User: The target is the UPF0235 protein KA310_18760 from Gammaproteobacteria, possibly just one domain of it, and the binder is a nanobody.

Target sequence: MAETGPFWRWQGEVLSLRCQVQPRASADRIIGEHGGRLRIRISAVPSEGAANERLCRFLASEFGVAPGAVEIGAGHGCRFKTALVRAPARIPPGLGISPARA

Starting nanobody: QVQLVESGGGLVQAGGSLRLSCAASRRNFSQLNVAWFRQAPGKEREFVAKISAILGYKTYGDSVKGRFTISRDNAEYLVYLQMDSLKPEDTAVYYCAAISRFRSFSTNSKSAYWGQGTQVTVSS

Predicted structure:
């Protein structure tokens, strides 16, 4: 069964997401897949740390985990980021992400 | 504020091993990405190894890959660098550094906490 998609990959219980993040939006929102990345808008202040912290909290809410279960793996200072989600309790519908293989 | 204290440095013969420790003074240590850097006289500071705060994801510099192992014990506020198969080229002052898990050392080195360093000398 596939453990990889255009913007996502499972490594054990960790879901890796290749994201394109746009800060300074009016609200936090998953837009959808585009060009092999998950486009995400974040309503954040202009600092790198604040934007990344808000991204982690937003993804945690969307995937049903505590904020500490979401980590930026790469791209901290770049709009192209890799986010890591440990043991998602749910998968947002409509994104084509397969559930973890048991 | 996070204070970092390195220990475990010393003199060792080529082919030998050392284990460096980095002790942190704060409970929020478990929310920090931690790295080891090294600097030999007359050279620029070089990235050695990094371990992420939450998932323990490890990254190594090419010159040490396969020989060094980074690990952390968040309960004791410790990060270790196990250095095996040491070479004279590994001689340097080794620095422990920590940064918010939401920031990168490469883009925010001024926001990082740094230890004073510990000397490692590898004799041929």
């Amino acid at each position: 069964m596939a453990e990889t998609g255009p913007f996502w990959r499972w490594q054990g219980e960790v879901l890796s997401l290749r994201c394109q993040v746009q800060p300074r939006a009016s609200a936090d929102r998953i837009i959808g897949e585009h060009g092999g990345r998950l486009r995400i808008r974040i309503s954040a202040v202009p600092s790198e740390g604040a934007a990344n912290e808000r991204l982690c909290r937003f993804l945690a809410s969307e995937f049903g985990v505590a904020p500490g279960a979401v980590e930026i793996g790469a791209g901290h200072g770049c709009r192209f980021k890799t986010a890591l989600v440990r043991a998602p309790a749910r998968i947002p519908p409509g994104l084509g992400i397969s559930p973890a293989r048991a | 504020q996070v204070q970092l204290v390195e220990s475990g440095g010393g003199l060792v013969q080529a082919g030998g091993s050392l284990r460096l420790s980095c002790a942190a003074s704060r409970r929020n240590f478990s929310q920090l990405n931690v790295a080891w850097f090294r600097q030999a006289p007359g050279k620029e500071r070089e990235f050695v190894a990094k371990i992420s705060a939450i998932l323990g994801y490890k990254t190594y510099g090419d010159s040490v890959k396969g020989r060094f192992t980074i690990s952390r014990d968040n309960a004791e506020y410790l990060v270790y660098l196990q250095m095996d198969s040491l070479k004279p080229e590994d001689t340097a002052v080794y620095y422990c550094a920590a940064i918010s898990r939401f920031r990168s050392f490469s883009t925010n080195s001024k926001s990082a906490y740094w230890g004073q360093g510990t000397q490692v000398t590898v004799s041929s």

Where is the site?

Expert: It spans the target's helical residues around E48 to C56, strand residues including V70 to A74 and L84, and the loop at H76. Numbering runs sequentially along each chain, with no antibody scheme. All structures and outcomes here are computed, and none is measured.

User: How does the binder mutation R103P affect the favourability of binding?

Expert: It is predicted to fall sharply. R103, in CDR3, rests against the target's G49, whereas the proline variant has no reliable docking position. Proline restricts the backbone and removes its NH, which may distort the loop.

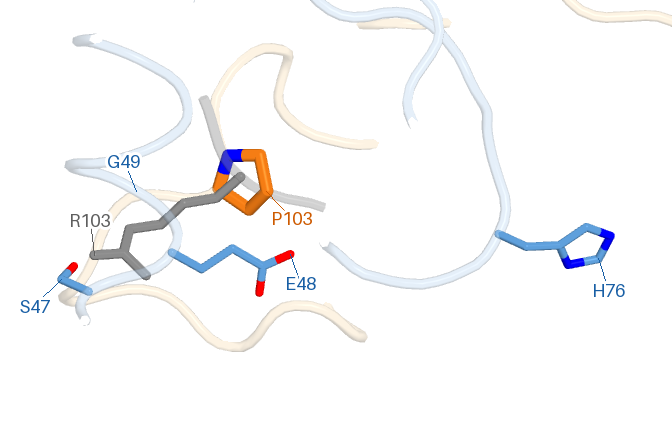
R103P near the target's S47, E48, G49 and H76, with the old side chain gray, the new one orange and target residues blue. Only one of the repeated predictions is pictured each time, with dashes for its possible hydrogen bonds; the description keeps to bonds found in a majority of the models.

User: Does binding survive R101N intact?

Expert: No, it weakens greatly in the prediction. R101 in CDR3 hydrogen-bonds to the backbone of the target's V70, and with asparagine the binder cannot be placed with confidence. Asparagine is polar too, but probably too short to reach.

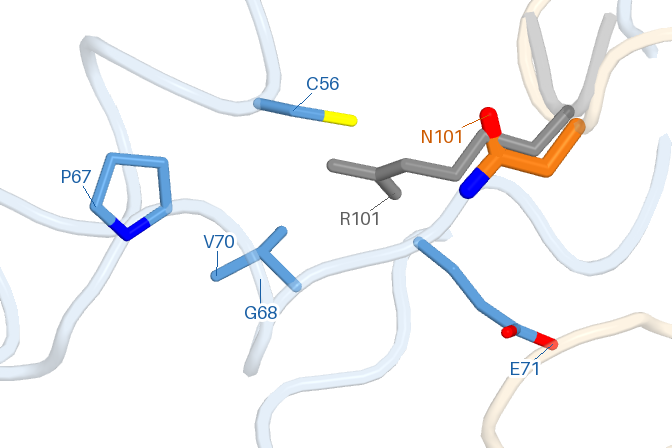
R101N with the target's C56, P67, G68, V70 and E71.

User: Give me a call on S104F: keep, cut, or indifferent?

Expert: Cut; predicted binding is far worse. S104 in CDR3 lies against the target's H76 and makes a backbone hydrogen bond to E48. Phenylalanine only grazes those residues, N52 and G75, suggesting that the ring finds no pocket.

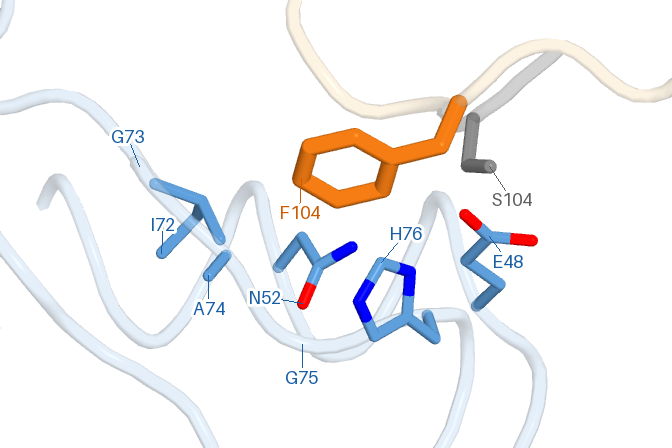
S104F with target residues including E48, N52, G75 and H76.

User: After S104Y, how well does this binder bind?

Expert: Less well than before, by prediction. Tyrosine contacts the target's H76 and G77, and the binder's Y57 gains contact with G73. However, both S104 and the binder's T107 give up their hydrogen bonds to E48. The added bulk may shift CDR3.

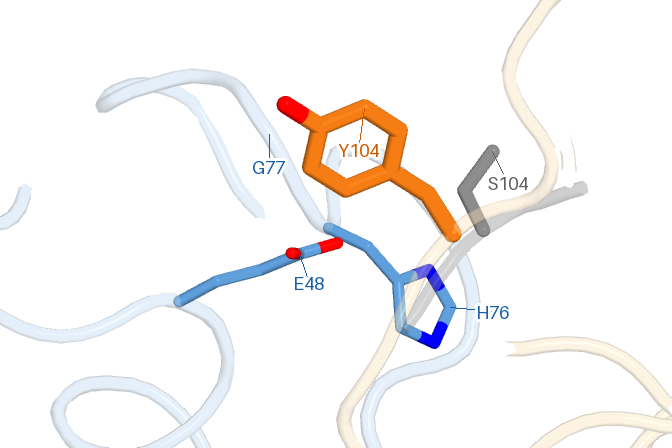
S104Y with the target's E48, H76 and G77.

User: What does S104V do to the favourability of binding?

Expert: It goes down in the model. Valine repeats tyrosine's pattern, meeting the target's H76 and G77, with the same Y57 contact gained and the same E48 bonds lost. All three replacements are larger and more hydrophobic than serine, so a small polar residue seems to suit this spot. The starting design remains the running best.

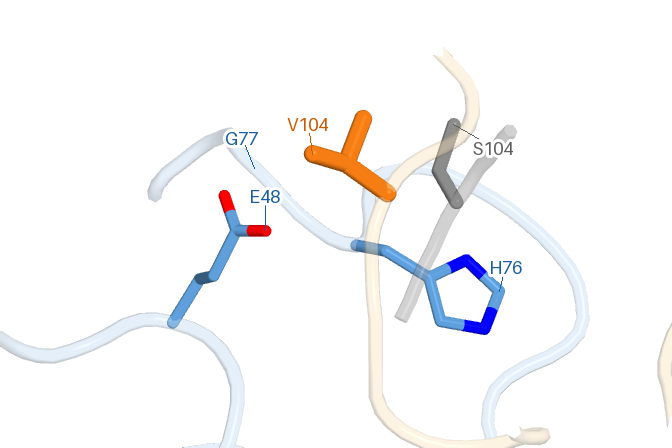
S104V with the target's E48, H76 and G77.

User: Does binding come through R103G intact?

Expert: Yes, and it is predicted to improve, making this variant the running best. Arginine's contact with the target's G49 goes, and glycine just brushes H76. Elsewhere, the binder's N33 in CDR1 and K50 in CDR2 gain hydrogen bonds to H76, and its S52 settles against E71, although S104 loses its backbone bond to E48. Glycine's freedom, the opposite of proline's constraint, may let the binder seat better.

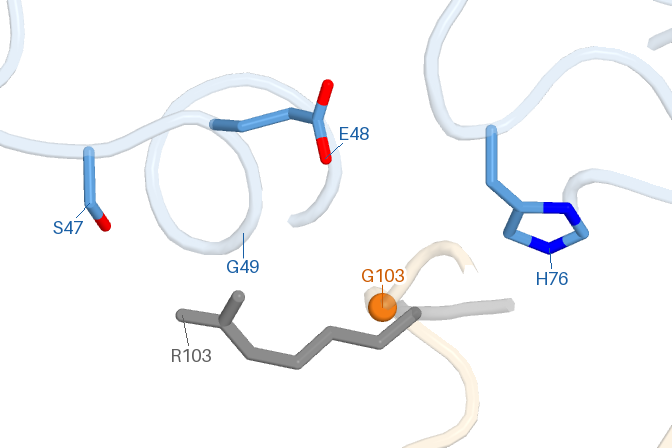
R103G with the target's S47, E48, G49 and H76.

User: What is your call on I54G?

Expert: Cut; modelled binding is much worse than for the running best. I54 in CDR2 leans on the target's E71 and hydrogen-bonds to it through the backbone. The glycine variant yields no trustworthy complex. Glycine could still make that bond, so lost side-chain contact or a looser loop is the likelier cause.

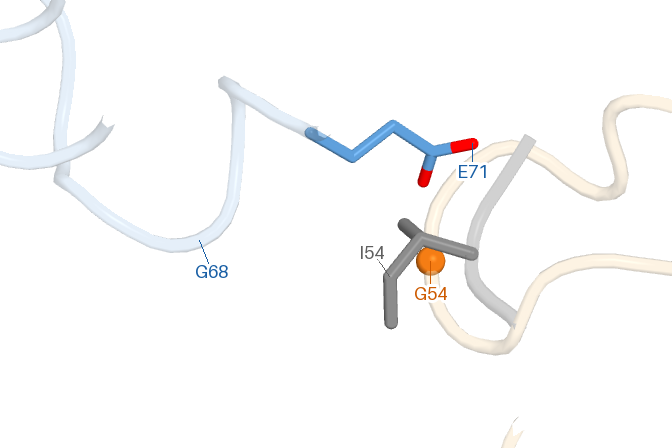
I54G with the target's G68 and E71.

User: How well does the binder bind after S52T?

Expert: Probably better than before, the prediction says, so S52T joins R103G in the running best. Threonine at this CDR2 position retains serine's hydrogen bond and contact with the target's E71, and also reaches G73. Its extra methyl group plausibly fills space over the strand, where glycine leaves the backbone exposed.

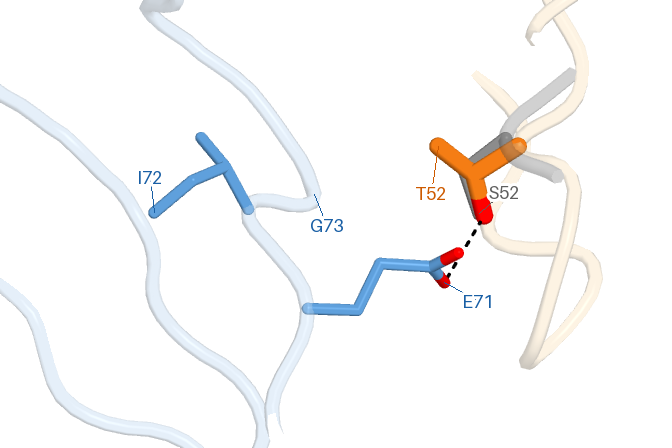
S52T with the target's E71, I72 and G73.

User: How does Y57G affect the favourability of binding?

Expert: It drops steeply in the prediction. In the running best, Y57 of CDR2 covers the target's G73 and L84, while glycine manages only a faint touch on L84. A broad ring seems well suited to shielding this nonpolar patch.

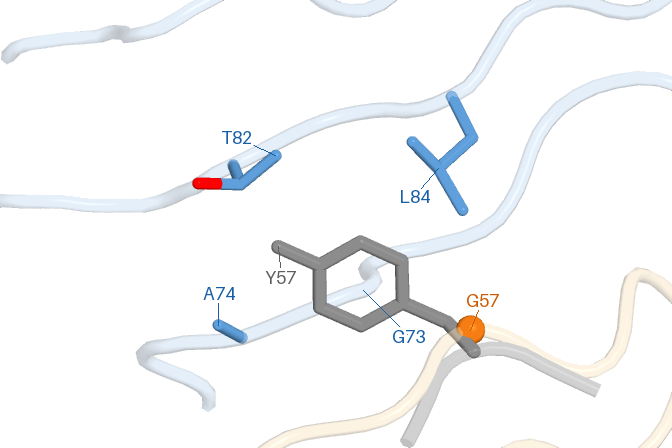
Y57G with the target's G73, A74, T82 and L84.

User: Does binding survive I54K?

Expert: Yes, it is predicted to be about the same, and the running best keeps isoleucine. Lysine preserves both the backbone bond and the packing with the target's E71, and the binder's K50 gains a hydrogen bond to the backbone of G73. Given the glycine result, position 54 appears to need a side chain, and lysine's hydrocarbon stem may serve as well as isoleucine.

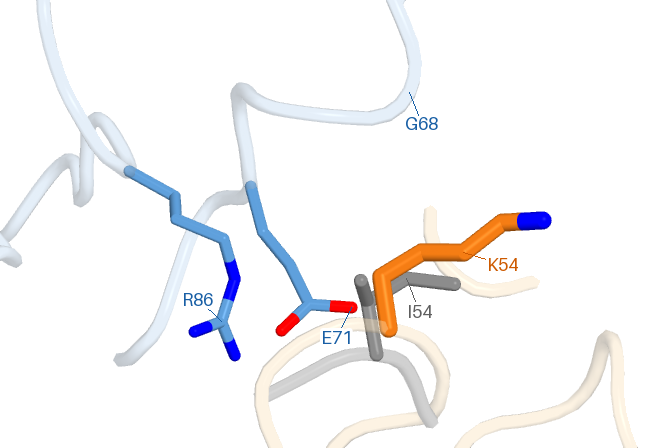
I54K with the target's G68, E71 and R86.

User: Keep, cut, or indifferent on G103P?

Expert: Cut; computed binding is far worse. Glycine only skims the target's H76, yet proline again leaves the binding mode uncertain. With so little direct contact to lose, backbone shape is the likely issue.

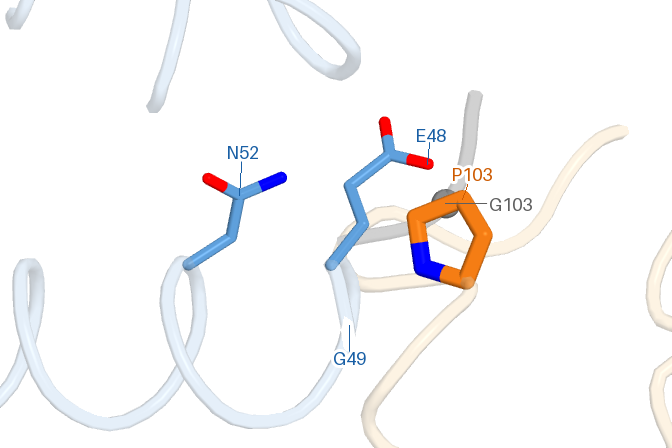
G103P, laid onto the earlier design's pose, with the target's E48, G49 and N52.

User: After L55I, how well does it bind?

Expert: Probably about as well as before, so leucine stays. Both residues at this CDR2 position make a backbone bond to the target's E71 and sit against E71 and L84. Isoleucine trades contact with R86 for V14, apparently an even exchange between similar hydrophobic side chains.

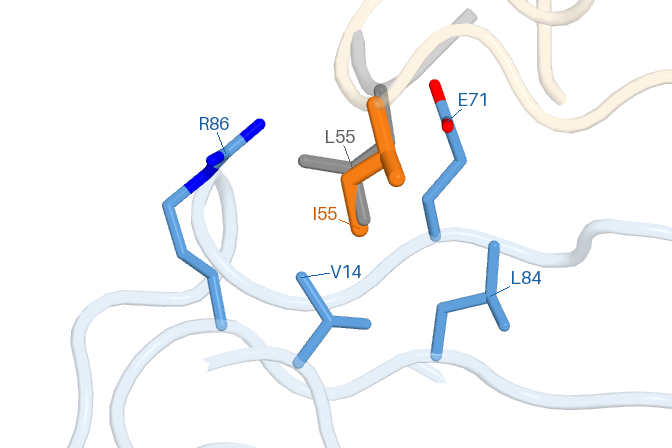
L55I with the target's V14, E71, L84 and R86.

User: Is the favourability of binding affected by N108G?

Expert: It is essentially unchanged in the model, and the mutation is not carried forward. N108 in CDR3 has only a glancing contact with the target's E48, and glycine has no lasting one, so there seems little to lose.

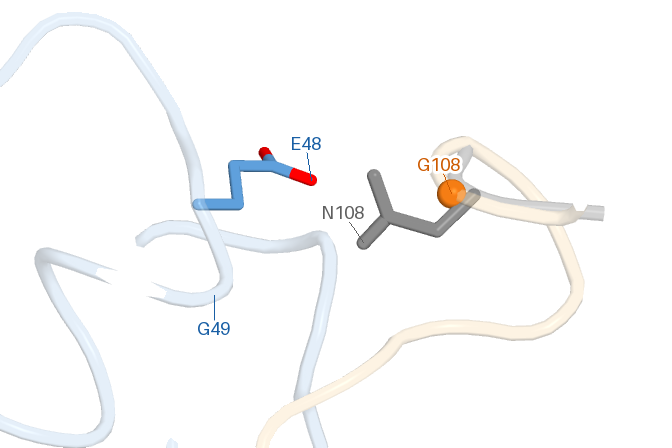
N108G with the target's E48 and G49.

User: Is binding intact after S109E?

Expert: Yes, predicted binding holds level, and the running best keeps serine. Neither residue at this CDR3 position consistently meets the target, so the new charge probably lies too far away to matter.

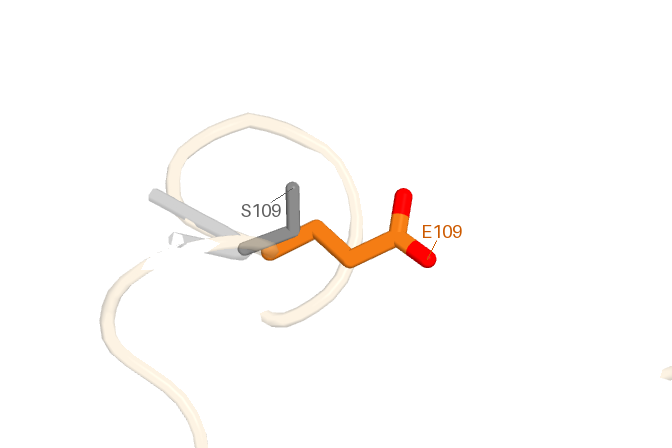
S109E, with no target residue close enough to be drawn.

User: Give me a call on F102L.

Expert: Cut; binding is predicted to worsen greatly. F102 in CDR3 lies along the target's helix at G49, N52, E53 and C56. Leucine keeps the backbone bond to N52 and the contacts with N52 and E53, but misses G49 and C56. Hydrophobicity alone seems insufficient without the ring's reach and flat face.

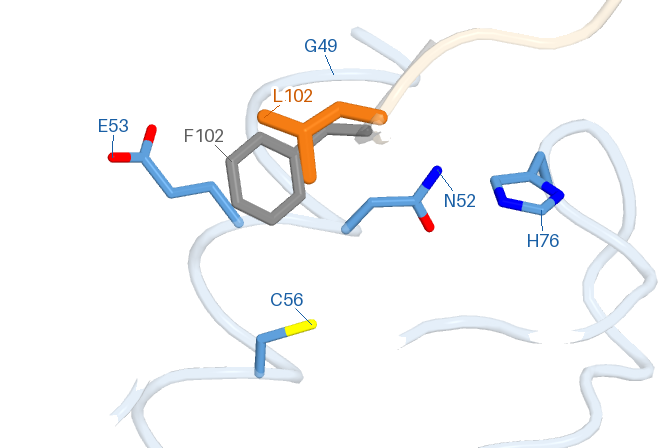
F102L with the target's G49, N52, E53, C56 and H76.

User: How well does it bind after R101K?

Expert: Less well than the running best, in the prediction. Lysine retains the backbone hydrogen bond that R101 now makes to the target's H76, but loses the bond to V70's backbone. As neither lysine nor asparagine substitutes, arginine's long reach and guanidinium group probably matter more than charge or polarity alone.

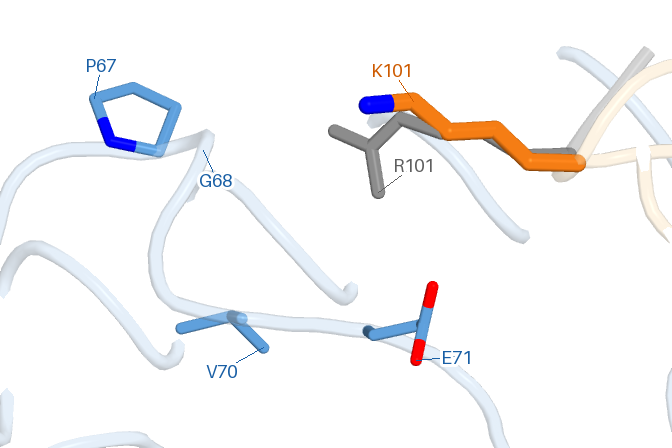
R101K with the target's P67, G68, V70 and E71.

User: Which design is best overall?

Expert: The one carrying S52T and R103G. It is predicted to bind far better than the start, and its modelled interface is confident.

Final sequence: QVQLVESGGGLVQAGGSLRLSCAASRRNFSQLNVAWFRQAPGKEREFVAKITAILGYKTYGDSVKGRFTISRDNAEYLVYLQMDSLKPEDTAVYYCAAISRFGSFSTNSKSAYWGQGTQVTVSS

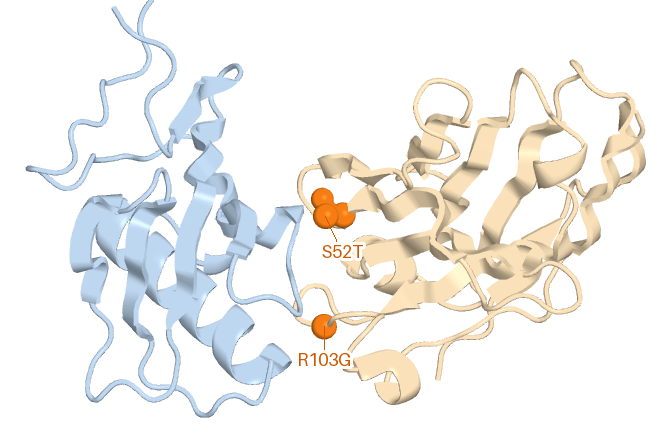
The final complex, with the target pale blue, the binder pale orange and the side chains that differ from the start as orange spheres.

User: What does this target want from a binder?

Expert: The predictions favor a CDR2 that follows the target's strand, with binder residues 52 to 55 hydrogen-bonding to E71. That goes with threonine at 52, a substantial side chain at 54, leucine or isoleucine at 55, and tyrosine at 57 over the target's G73 and L84.

In CDR3, they favor arginine at 101 for the target's V70 backbone, phenylalanine at 102 against the helix, glycine at 103 and a small serine at 104. The binder's N33 and K50 bond to the target's H76, and T107 to E48, though none of these is mutated here. Positions 108 and 109 tolerate the changes tried.

The predictions count against proline at 103, larger hydrophobic residues at 104, glycine at 54 or 57, and shorter stand-ins for R101 or F102.